The target was an Ig-like domain-containing protein from Pseudomonas.

Target sequence: MTAQVKALAAPELKEAEHGVLHVGKLEGPATGLVHTYPNQAERDVVTLSVKTSTGNSFEADTVVTAAGVGKPVTFAIPKDVFEKKLVPGASVKLYCTVTDDAGNSSASPSLTVQLKL

Starting nanobody, numbered sequentially along the chain: QVQLVESGGGSVQAGGSLRLSCAASGQLSNFGNVGWFRQAPGKEREGVAALNVIDGKTYYADSVKGRFTVSLDNAKNTVYLQMNSLKPEDTALYYCAAGFAIFPYVDYSEAYGYWGQGTQVTVSA

The two are predicted to dock like this:
């Protein structure tokens, strides 16, 4: 039983462009993408964490299936997470964690995105 | 906290149709996937249909393809399962589910964080 290092990239926020999310242009939830990672395995628990500079937070998880091994994991992030308390200069940080079946956890670097209306 | 409540179950003869509804207390448009599962007595729960809330794509178990249709009405905040050409093997307790993960599969119950209590469908020969 060898603990496998899961070298995680920062997640992607698909609707952001050039480091900016235009919250007023969202037509529904935004999309958080956790890239594939080395040693991705069935039963890995992938968690996406989202925190704004104005105190909003969102967290969701899922389990990697056999069919999902080698593929990104994506999450819907409700628009309200970005929209509540939005002020000029607000930002959001996203990071992901992976917990394998043995309970070993790894965390990604954070992605920081600027929020504009 | 989202609550899901199914309705529309009942008894029907083989070849008949039913439409199940799942009403939600929170906005279904905030999720990634919504879906329907079923469990017959003594069997494991199985995925029946799934809908990607963002792009509208639908996915079905092979056993129901061409007979069942999942849809979402955002204005009524309700997901539906239209079941046509029903067979005795469709007899089960049917559950609605919702979650934030986005995936193109029907049988992925661990991805769903919110579940209804179920509505019974019984199909007589």
């Amino acid at each position: 039983m060898t603990a496998q290092v899961k070298a995680l990239a920062a997640p992607e926020l698909k609707e952001a462009e050039h480091g900016v999310l235009h919250v007023g242009k969202l037509e529904g939830p935004a999309t958080g993408l956790v890239h594939t990672y080395p040693n991705q395995a069935e039963r890995d628990v992938v968690t996406l964490s989202v925190k704004t500079s104005t105190g909003n937070s969102f967290e969701a998880d899922t389990v990697v299936t056999a069919a999902g091994v080698g593929k990104p994991v994506t999450f819907a992030i409700p628009k309200d997470v970005f929209e509540k308390k939005l002020v000029p200069g607000a930002s959001v940080k996203l990071y992901c964690t992976v917990t394998d079946d043995a309970g070993n956890s790894s965390a990604s670097p954070s992605l920081t995105v600027q929020l504009k209306l | 906290q989202v609550q899901l409540v199914e309705s529309g179950g009942g008894s029907v003869q083989a070849g008949g149709s039913l439409r199940l509804s799942c009403a939600a207390s929170g906005q279904l448009s905030n999720f990634g996937n919504v879906g329907w599962f079923r469990q017959a007595p003594g069997k494991e729960r199985e995925g029946v249909a799934a809908l990607n809330v963002i792009d509208g794509k639908t996915y079905y178990a092979d056993s129901v393809k061409g007979r069942f249709t999942v849809s979402l009405d955002n204005a009524k905040n309700t997901v539906y399962l239209q079941m046509n050409s029903l067979k005795p093997e469709d007899t089960a307790l049917y559950y609605c589910a919702a979650g934030f993960a986005i995936f193109p599969y029907v049988d992925y119950s661990e991805a769903y964080g919110y579940w209804g209590q179920g509505t019974q469908v019984t199909v007589s020969a």

All structures and effects on binding described here were predicted by computation, and none was measured.

## Trial 1: positions 30 and 100

In this binder, p.Asn30Phe with p.Phe100Gly sharply reduced predicted binding relative to the starting design, which served as the first reference. Asn30, in CDR1, had rested against the target's Pro78. Phe100, in CDR3, had packed against target residues Phe58, Ala60 and Pro78 and formed a backbone hydrogen bond with Ala76. The variant could not be placed confidently on the target. Removal of the ring was a plausible cause, although the added bulk at position 30 may have contributed.

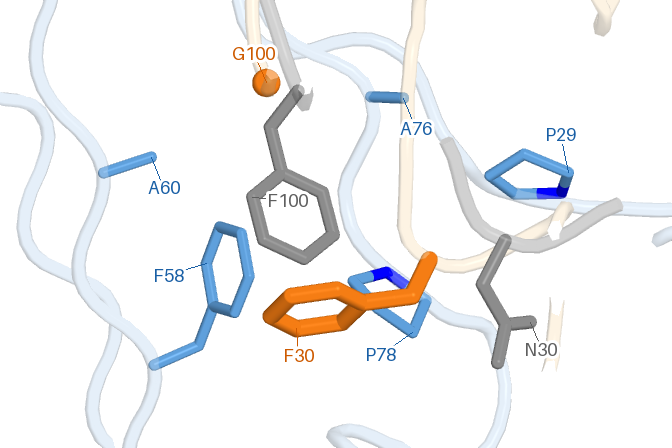
The p.Phe100Gly and p.Asn30Phe variant laid onto the reference pose, with old side chains gray, new ones orange and target residues, including Phe58, Ala60 and Pro78, blue. Throughout, dashed lines are the polar contacts of just the one model drawn; the description keeps to bonds found in a majority of the models.

## Trial 2: position 102

Predicted binding of the target deteriorated greatly after p.Ile102Gln. Ile102, in CDR3, had packed along the target strand formed by Thr74, Phe75 and Ala76. Glutamine kept the backbone pairing with Thr74 and also hydrogen-bonded to that residue, but lost the packing. This suggested that polar contacts could not replace a fitted hydrophobic side chain here.

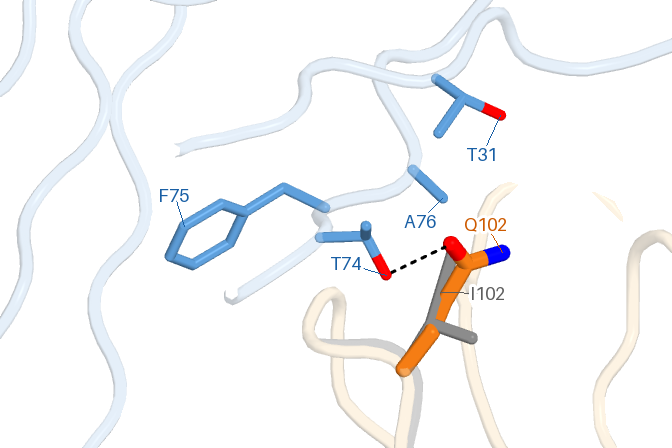
Mutation p.Ile102Gln beside target residues Thr74, Phe75 and Ala76.

## Trial 3: positions 105 and 108

When it came to p.Tyr105Ile with p.Tyr108Met, both in CDR3, modelled binding became worse. Tyr105 had only brushed the target's Thr65, Ala67 and Gly68, and isoleucine made no lasting contact. Tyr108 had covered target residues Val63 and Thr65, whereas methionine reached only Thr65. A flexible chain may have covered this surface less well than a broad ring, but the two effects were not separated.

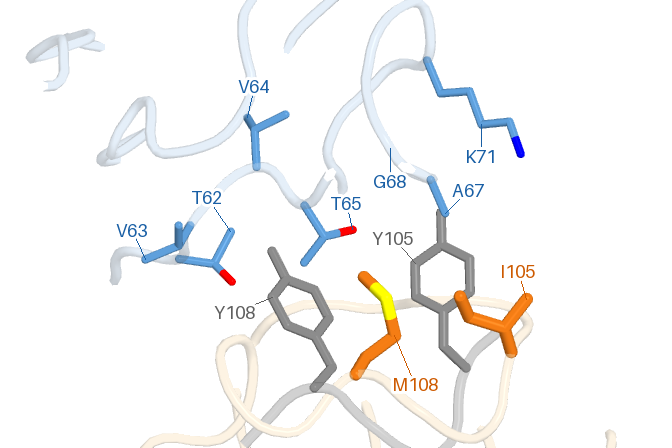
Mutations p.Tyr108Met and p.Tyr105Ile near target residues Val63, Thr65, Ala67 and Gly68.

## Trial 4: positions 100 and 105

The computed effect of p.Phe100Glu with p.Tyr105Val on target engagement was a large reduction. No reliable pose emerged. Tyr105 had little contact to lose, whereas Phe100 had occupied the nonpolar patch formed by the target's Phe58, Ala60 and Pro78. Burying a carboxylate there would be costly, which made the glutamate the likelier cause.

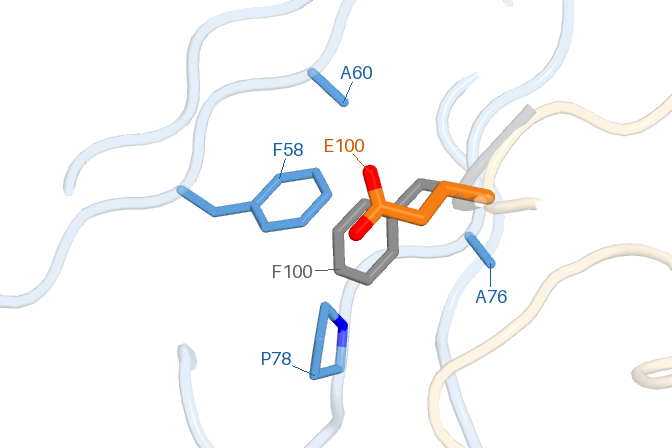
Mutation p.Phe100Glu beside target residues Phe58, Ala60, Ala76 and Pro78.

## Trial 5: positions 31 and 100

The sequence containing p.Phe31Leu and p.Phe100Glu was predicted to bind far more loosely than the reference. Phe31, in CDR1, had only grazed the target's Pro29 and Ala76. Again the complex could not be modelled with confidence. The same result with a different partner mutation strengthened the case against Glu100 without isolating it.

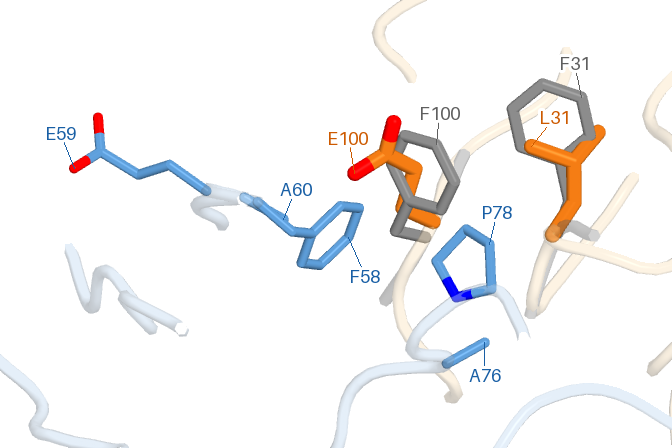
The p.Phe100Glu and p.Phe31Leu variant laid onto the reference pose, near target residues Phe58, Ala60, Ala76 and Pro78.

## Trial 6: position 100

In this binder, p.Phe100Tyr boosted predicted binding, and the variant became the reference. Tyrosine preserved the packing against the target's Phe58, Ala60 and Pro78, as well as the backbone hydrogen bond with Ala76. The retained ring evidently suited the patch, but the hydroxyl group had no identified partner, so the contacts did not explain the gain.

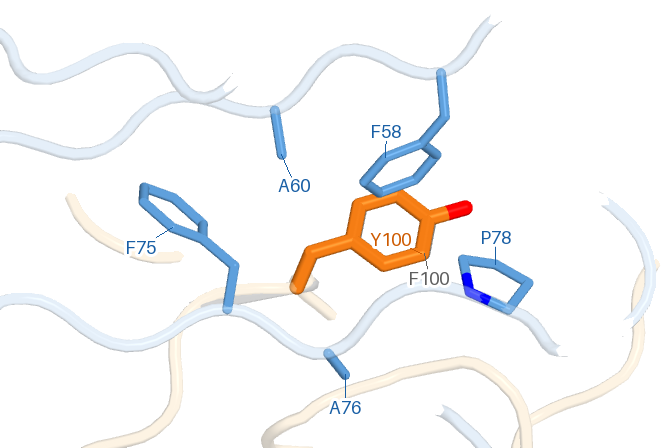
Mutation p.Phe100Tyr beside target residues Phe58, Ala60, Ala76 and Pro78.

## Trial 7: positions 100 and 105

Modelled binding deteriorated markedly after p.Tyr100Phe with p.Tyr105Trp. The restored phenylalanine made the same contacts as tyrosine. In the reference, Tyr105 had packed against Ala67 in a target helix, whereas tryptophan only skimmed Thr65, Ala67, Gly68 and Lys71. The binder's Tyr108 gained a hydrogen bond to the target's Thr62, which did not compensate. Both the reversion and a poor fit of the larger ring may have contributed.

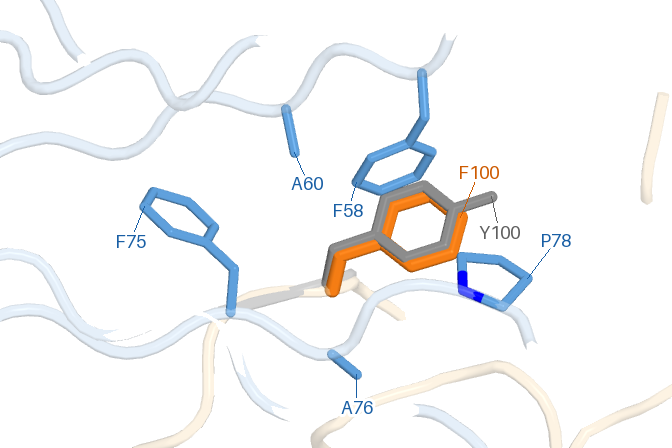
Mutation p.Tyr100Phe with target residues Phe58, Ala60, Phe75 and Pro78.

## Trial 8: positions 32 and 111

With p.Gly32Ala and p.Ala111Thr, predicted binding became much worse, and no dependable pose was found. Gly32, in CDR1, had lightly touched the target's Ala76, and Ala111, in CDR3, had done the same at Thr62. Such slight contacts did not explain the loss. Crowding or a change in loop shape was possible, since glycine permits backbone angles that other residues disfavor.

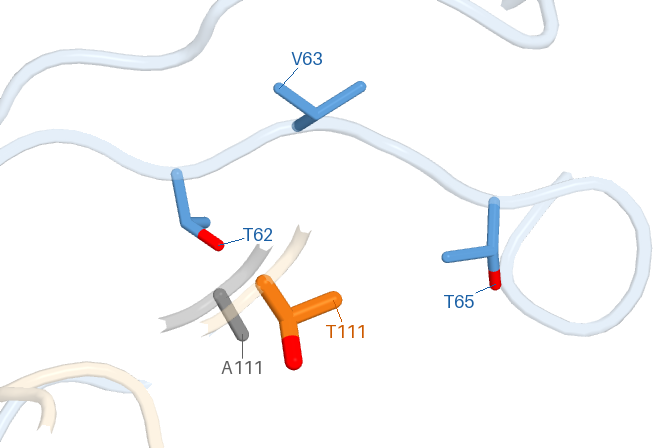
Mutation p.Ala111Thr near target residues Thr62, Val63 and Thr65.

## Trial 9: position 54

The effect of p.Ile54Thr on computed target engagement was negligible, and the reference was retained. Ile54, in CDR2, had packed against Pro29 in a target loop, while the smaller, more polar threonine merely grazed Ala76. The Pro29 contact therefore appeared to contribute little.

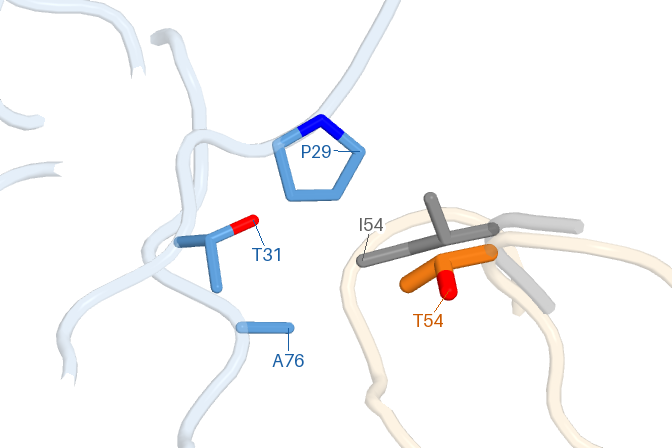
Mutation p.Ile54Thr near target residues Pro29, Thr31 and Ala76.

## Trial 10: positions 102 and 105

The sequence containing p.Ile102Leu and p.Tyr105Arg was expected to bind far more loosely. It had no convincing pose, whereas Ile102 had lain along the target's Thr74, Phe75 and Ala76, and Tyr105 against Ala67. Leucine is hydrophobic but branches farther from the backbone than isoleucine and may have fitted the strand poorly. The positive charge introduced at position 105 could also have been responsible.

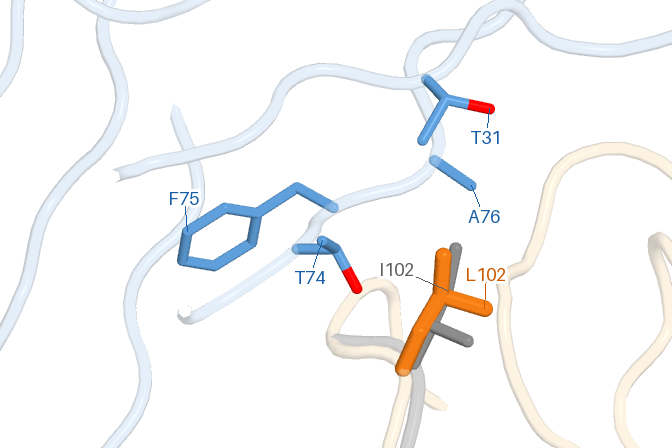
Mutation p.Ile102Leu beside target residues Thr74, Phe75 and Ala76.

## Trial 11: positions 54 and 101

In this binder, p.Ile54His with p.Ala101Leu greatly reduced predicted binding and left the pose uncertain. Ala101, in CDR3, had packed against the target's Thr62 and Phe75, between two binder residues that paired with the target backbone. Leucine may have been too large for that space, although an effect of histidine in place of the Ile54 contact with the target's Pro29 could not be excluded.

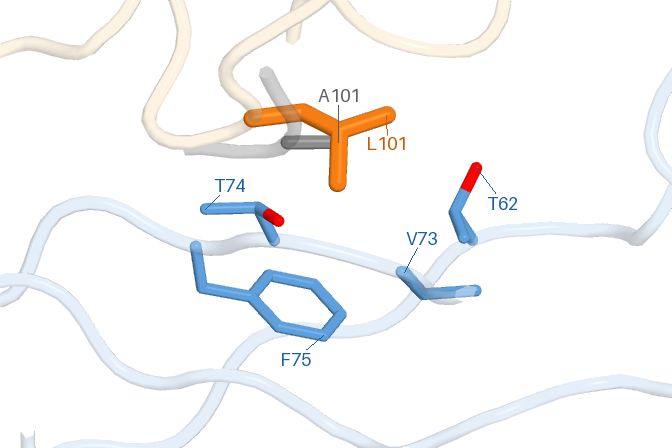
Mutation p.Ala101Leu beside target residues Thr62, Thr74 and Phe75.

## Trial 12: positions 100 and 102

Computed binding deteriorated severely after p.Tyr100Arg with p.Ile102Val, and the binder could not be positioned reliably. Arginine replaced the ring on the target's Phe58, Ala60 and Pro78 with a flexible, charged chain. Valine shortened the side chain along the target's Thr74 to Ala76 by one carbon. Either change could have weakened the central packing.

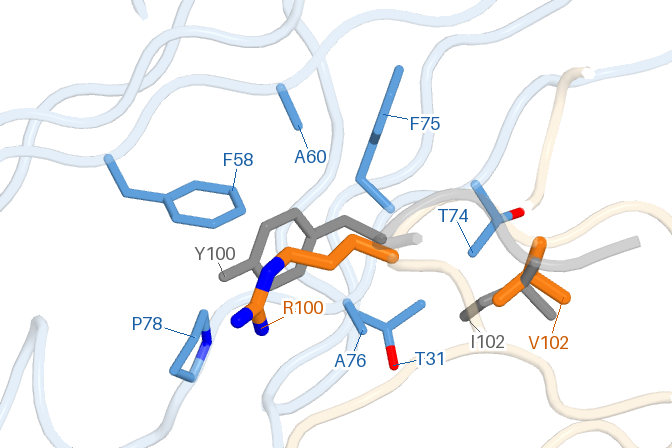
Mutations p.Tyr100Arg and p.Ile102Val with target residues Phe58, Ala60, Thr74, Phe75 and Pro78.

## Trial 13: positions 54 and 100

As for p.Ile54Tyr with p.Tyr100Met, predicted binding became far worse, again without a credible pose. Methionine is nonpolar but lacks the flat face that Tyr100 had presented to the target's Phe58 and Pro78. Hydrophobicity alone may thus have been insufficient, though the larger residue at position 54, previously against the target's Pro29, confounded this reading.

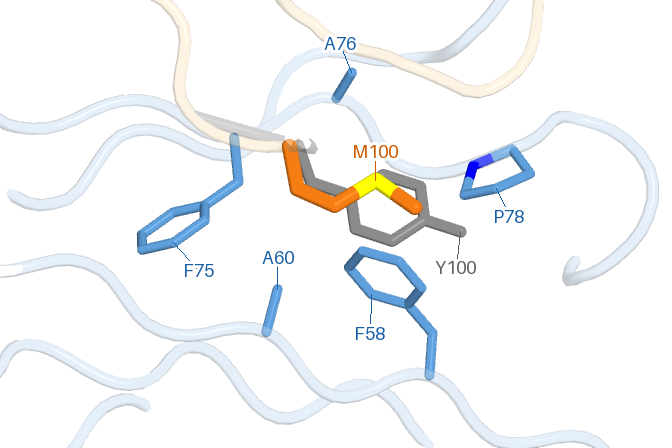
Mutation p.Tyr100Met beside target residues Phe58, Ala60 and Pro78.

## Trial 14: positions 105 and 111

The modelled effect of p.Tyr105Pro with p.Ala111Val was reduced target engagement. Proline gave up the packing on the target's Ala67, and valine made only glancing contacts with Thr62, Val63 and Thr65. The binder's Tyr108 also lost a hydrogen bond to the backbone of Val63. Both new residues restrict backbone geometry and may have shifted CDR3 unfavorably.

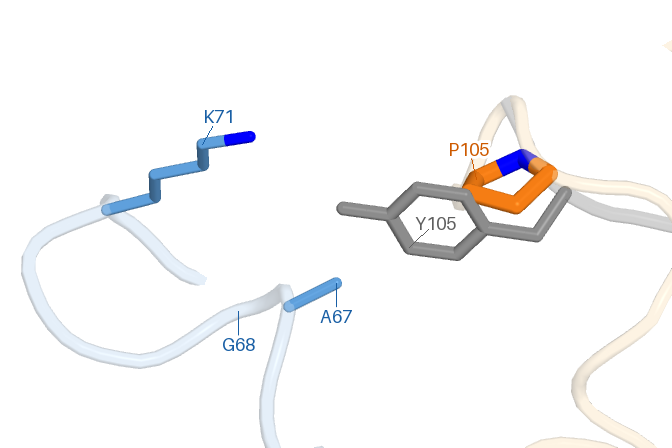
Mutation p.Tyr105Pro near target residues Ala67, Gly68 and Lys71.

## Trial 15: positions 31 and 100

The sequence containing p.Phe31Arg and p.Tyr100Gly was predicted to bind much more loosely and yielded no trustworthy complex. Arginine added a charge where Phe31 had brushed the target's Pro29 and Ala76, while glycine removed the ring from Phe58, Ala60 and Pro78. The result matched those of the other nonaromatic residues at position 100, each tested alongside a second mutation.

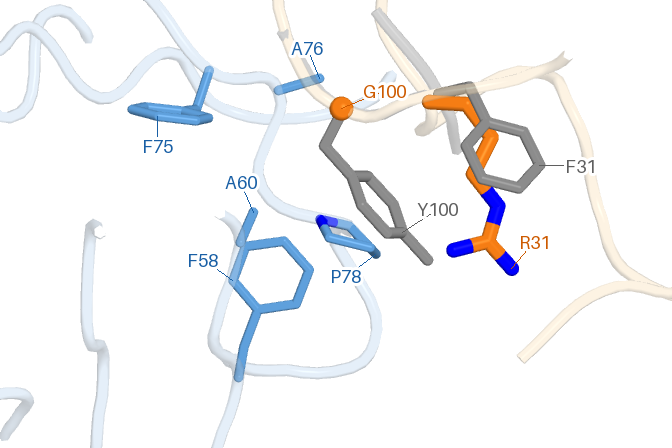
The p.Tyr100Gly and p.Phe31Arg variant laid onto the reference pose, near target residues Phe58, Ala60, Ala76 and Pro78.

## Trial 16: positions 105 and 113

In this binder, p.Tyr105Gly with p.Gly113Ser improved predicted binding, and both were carried into a new reference that retained Tyr100. Gly113, in CDR3, had made no stable contact, whereas serine hydrogen-bonded to the backbone of the target's Asp61. Gly105 lost contact with the target, but the binder's Tyr108 took over the packing on Ala67. Ile102 lost its packing on the target's Phe75, and Tyr108 its hydrogen bond to Val63. A more flexible loop may have settled differently around the new serine bond, but neither mutation could be credited alone.

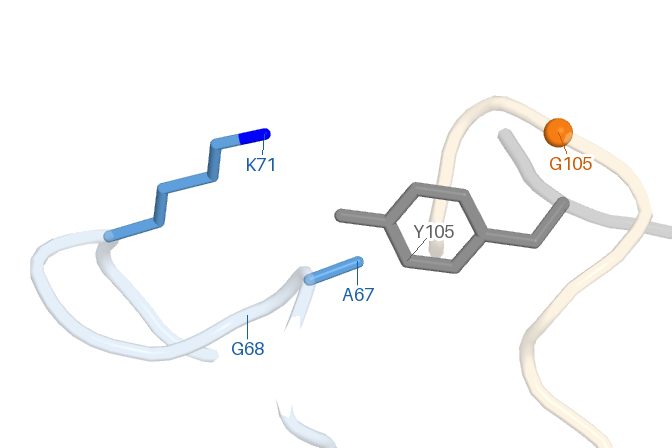
Mutation p.Tyr105Gly near target residues Ala67, Gly68 and Lys71.

## Trial 17: position 100

Predicted binding deteriorated after p.Tyr100Phe. Phenylalanine retained the packing on the target's Phe58, Ala60 and Pro78 and the backbone bond with Ala76, so the contacts again offered no explanation. The preference for tyrosine had nevertheless appeared in two backgrounds, each time through a single mutation.

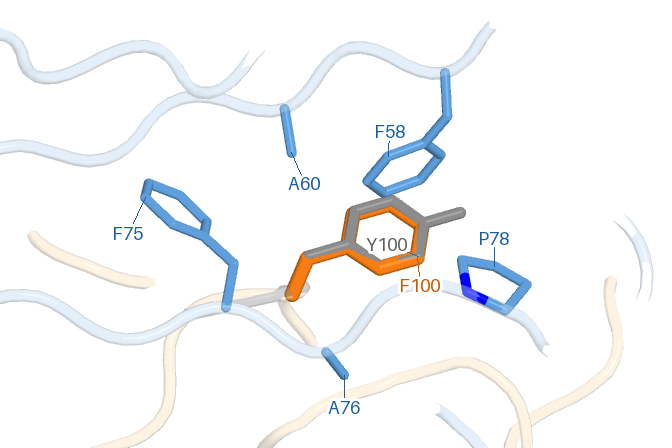
Mutation p.Tyr100Phe beside target residues Phe58, Ala60, Ala76 and Pro78.

## Trial 18: positions 110 and 113

With p.Glu110Gln and p.Ser113Ala, computed binding became worse. Gln110, in CDR3, packed against the target's Val63 as glutamate had, while Ala113 lacked the hydroxyl group and lost the hydrogen bond to the Asp61 backbone. This was consistent with a useful role for serine, although removal of the charge at position 110 may also have mattered.

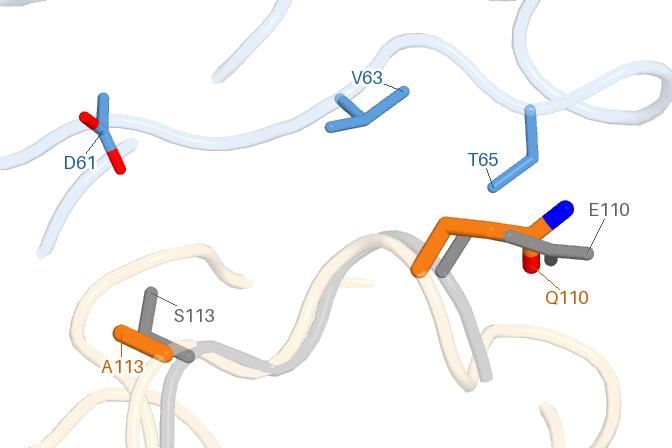
Mutations p.Glu110Gln and p.Ser113Ala near target residues Asp61, Val63 and Thr65.

## The final design and the target's preferences

The best design was the reference from trial 16, carrying p.Phe100Tyr, p.Tyr105Gly and p.Gly113Ser. It had a confidently modelled interface and was predicted to bind far better than the starting nanobody.

Final sequence: QVQLVESGGGSVQAGGSLRLSCAASGQLSNFGNVGWFRQAPGKEREGVAALNVIDGKTYYADSVKGRFTVSLDNAKNTVYLQMNSLKPEDTALYYCAAGYAIFPGVDYSEAYSYWGQGTQVTVSA

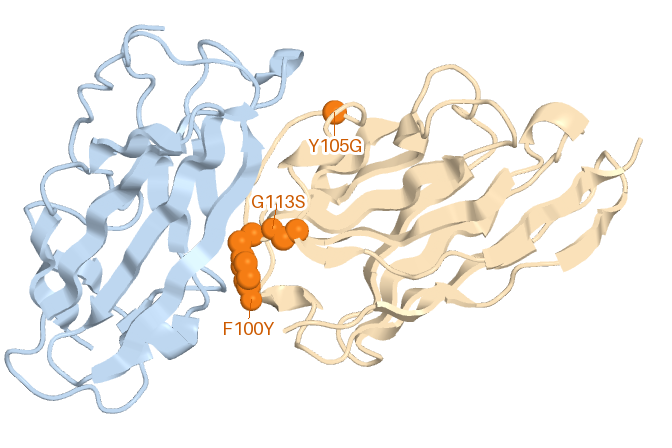
The final complex, with the target pale blue, the binder pale orange and the side chains that differ from the start as orange spheres.

The predictions favored an interface carried by CDR3, with binder residues 100 and 102 paired to the target backbone at Ala76 and Thr74. They preferred an aromatic ring at position 100, tyrosine above phenylalanine, over the target's Phe58, Ala60 and Pro78. A small Ala101 against Thr62 and Phe75 and a branched, hydrophobic Ile102 against Thr74 completed this core.

Farther along the loop, the favored design placed the Tyr108 ring on the target's Thr65 and Ala67, Glu110 on Val63, and the Ala111 backbone within hydrogen-bonding reach of Thr62. It combined a flexible Gly105 with a Ser113 hydroxyl directed at the Asp61 backbone. Outside CDR3, Asn30 rested on the target's Pro78 and Ile54 on Ala76, though position 54 had tolerated threonine.

The clearest predicted liability was glutamine in place of Ile102. The predictions also argued against nonaromatic residues at position 100 and added bulk at positions 32, 101 and 111, although that evidence came entirely from paired mutations.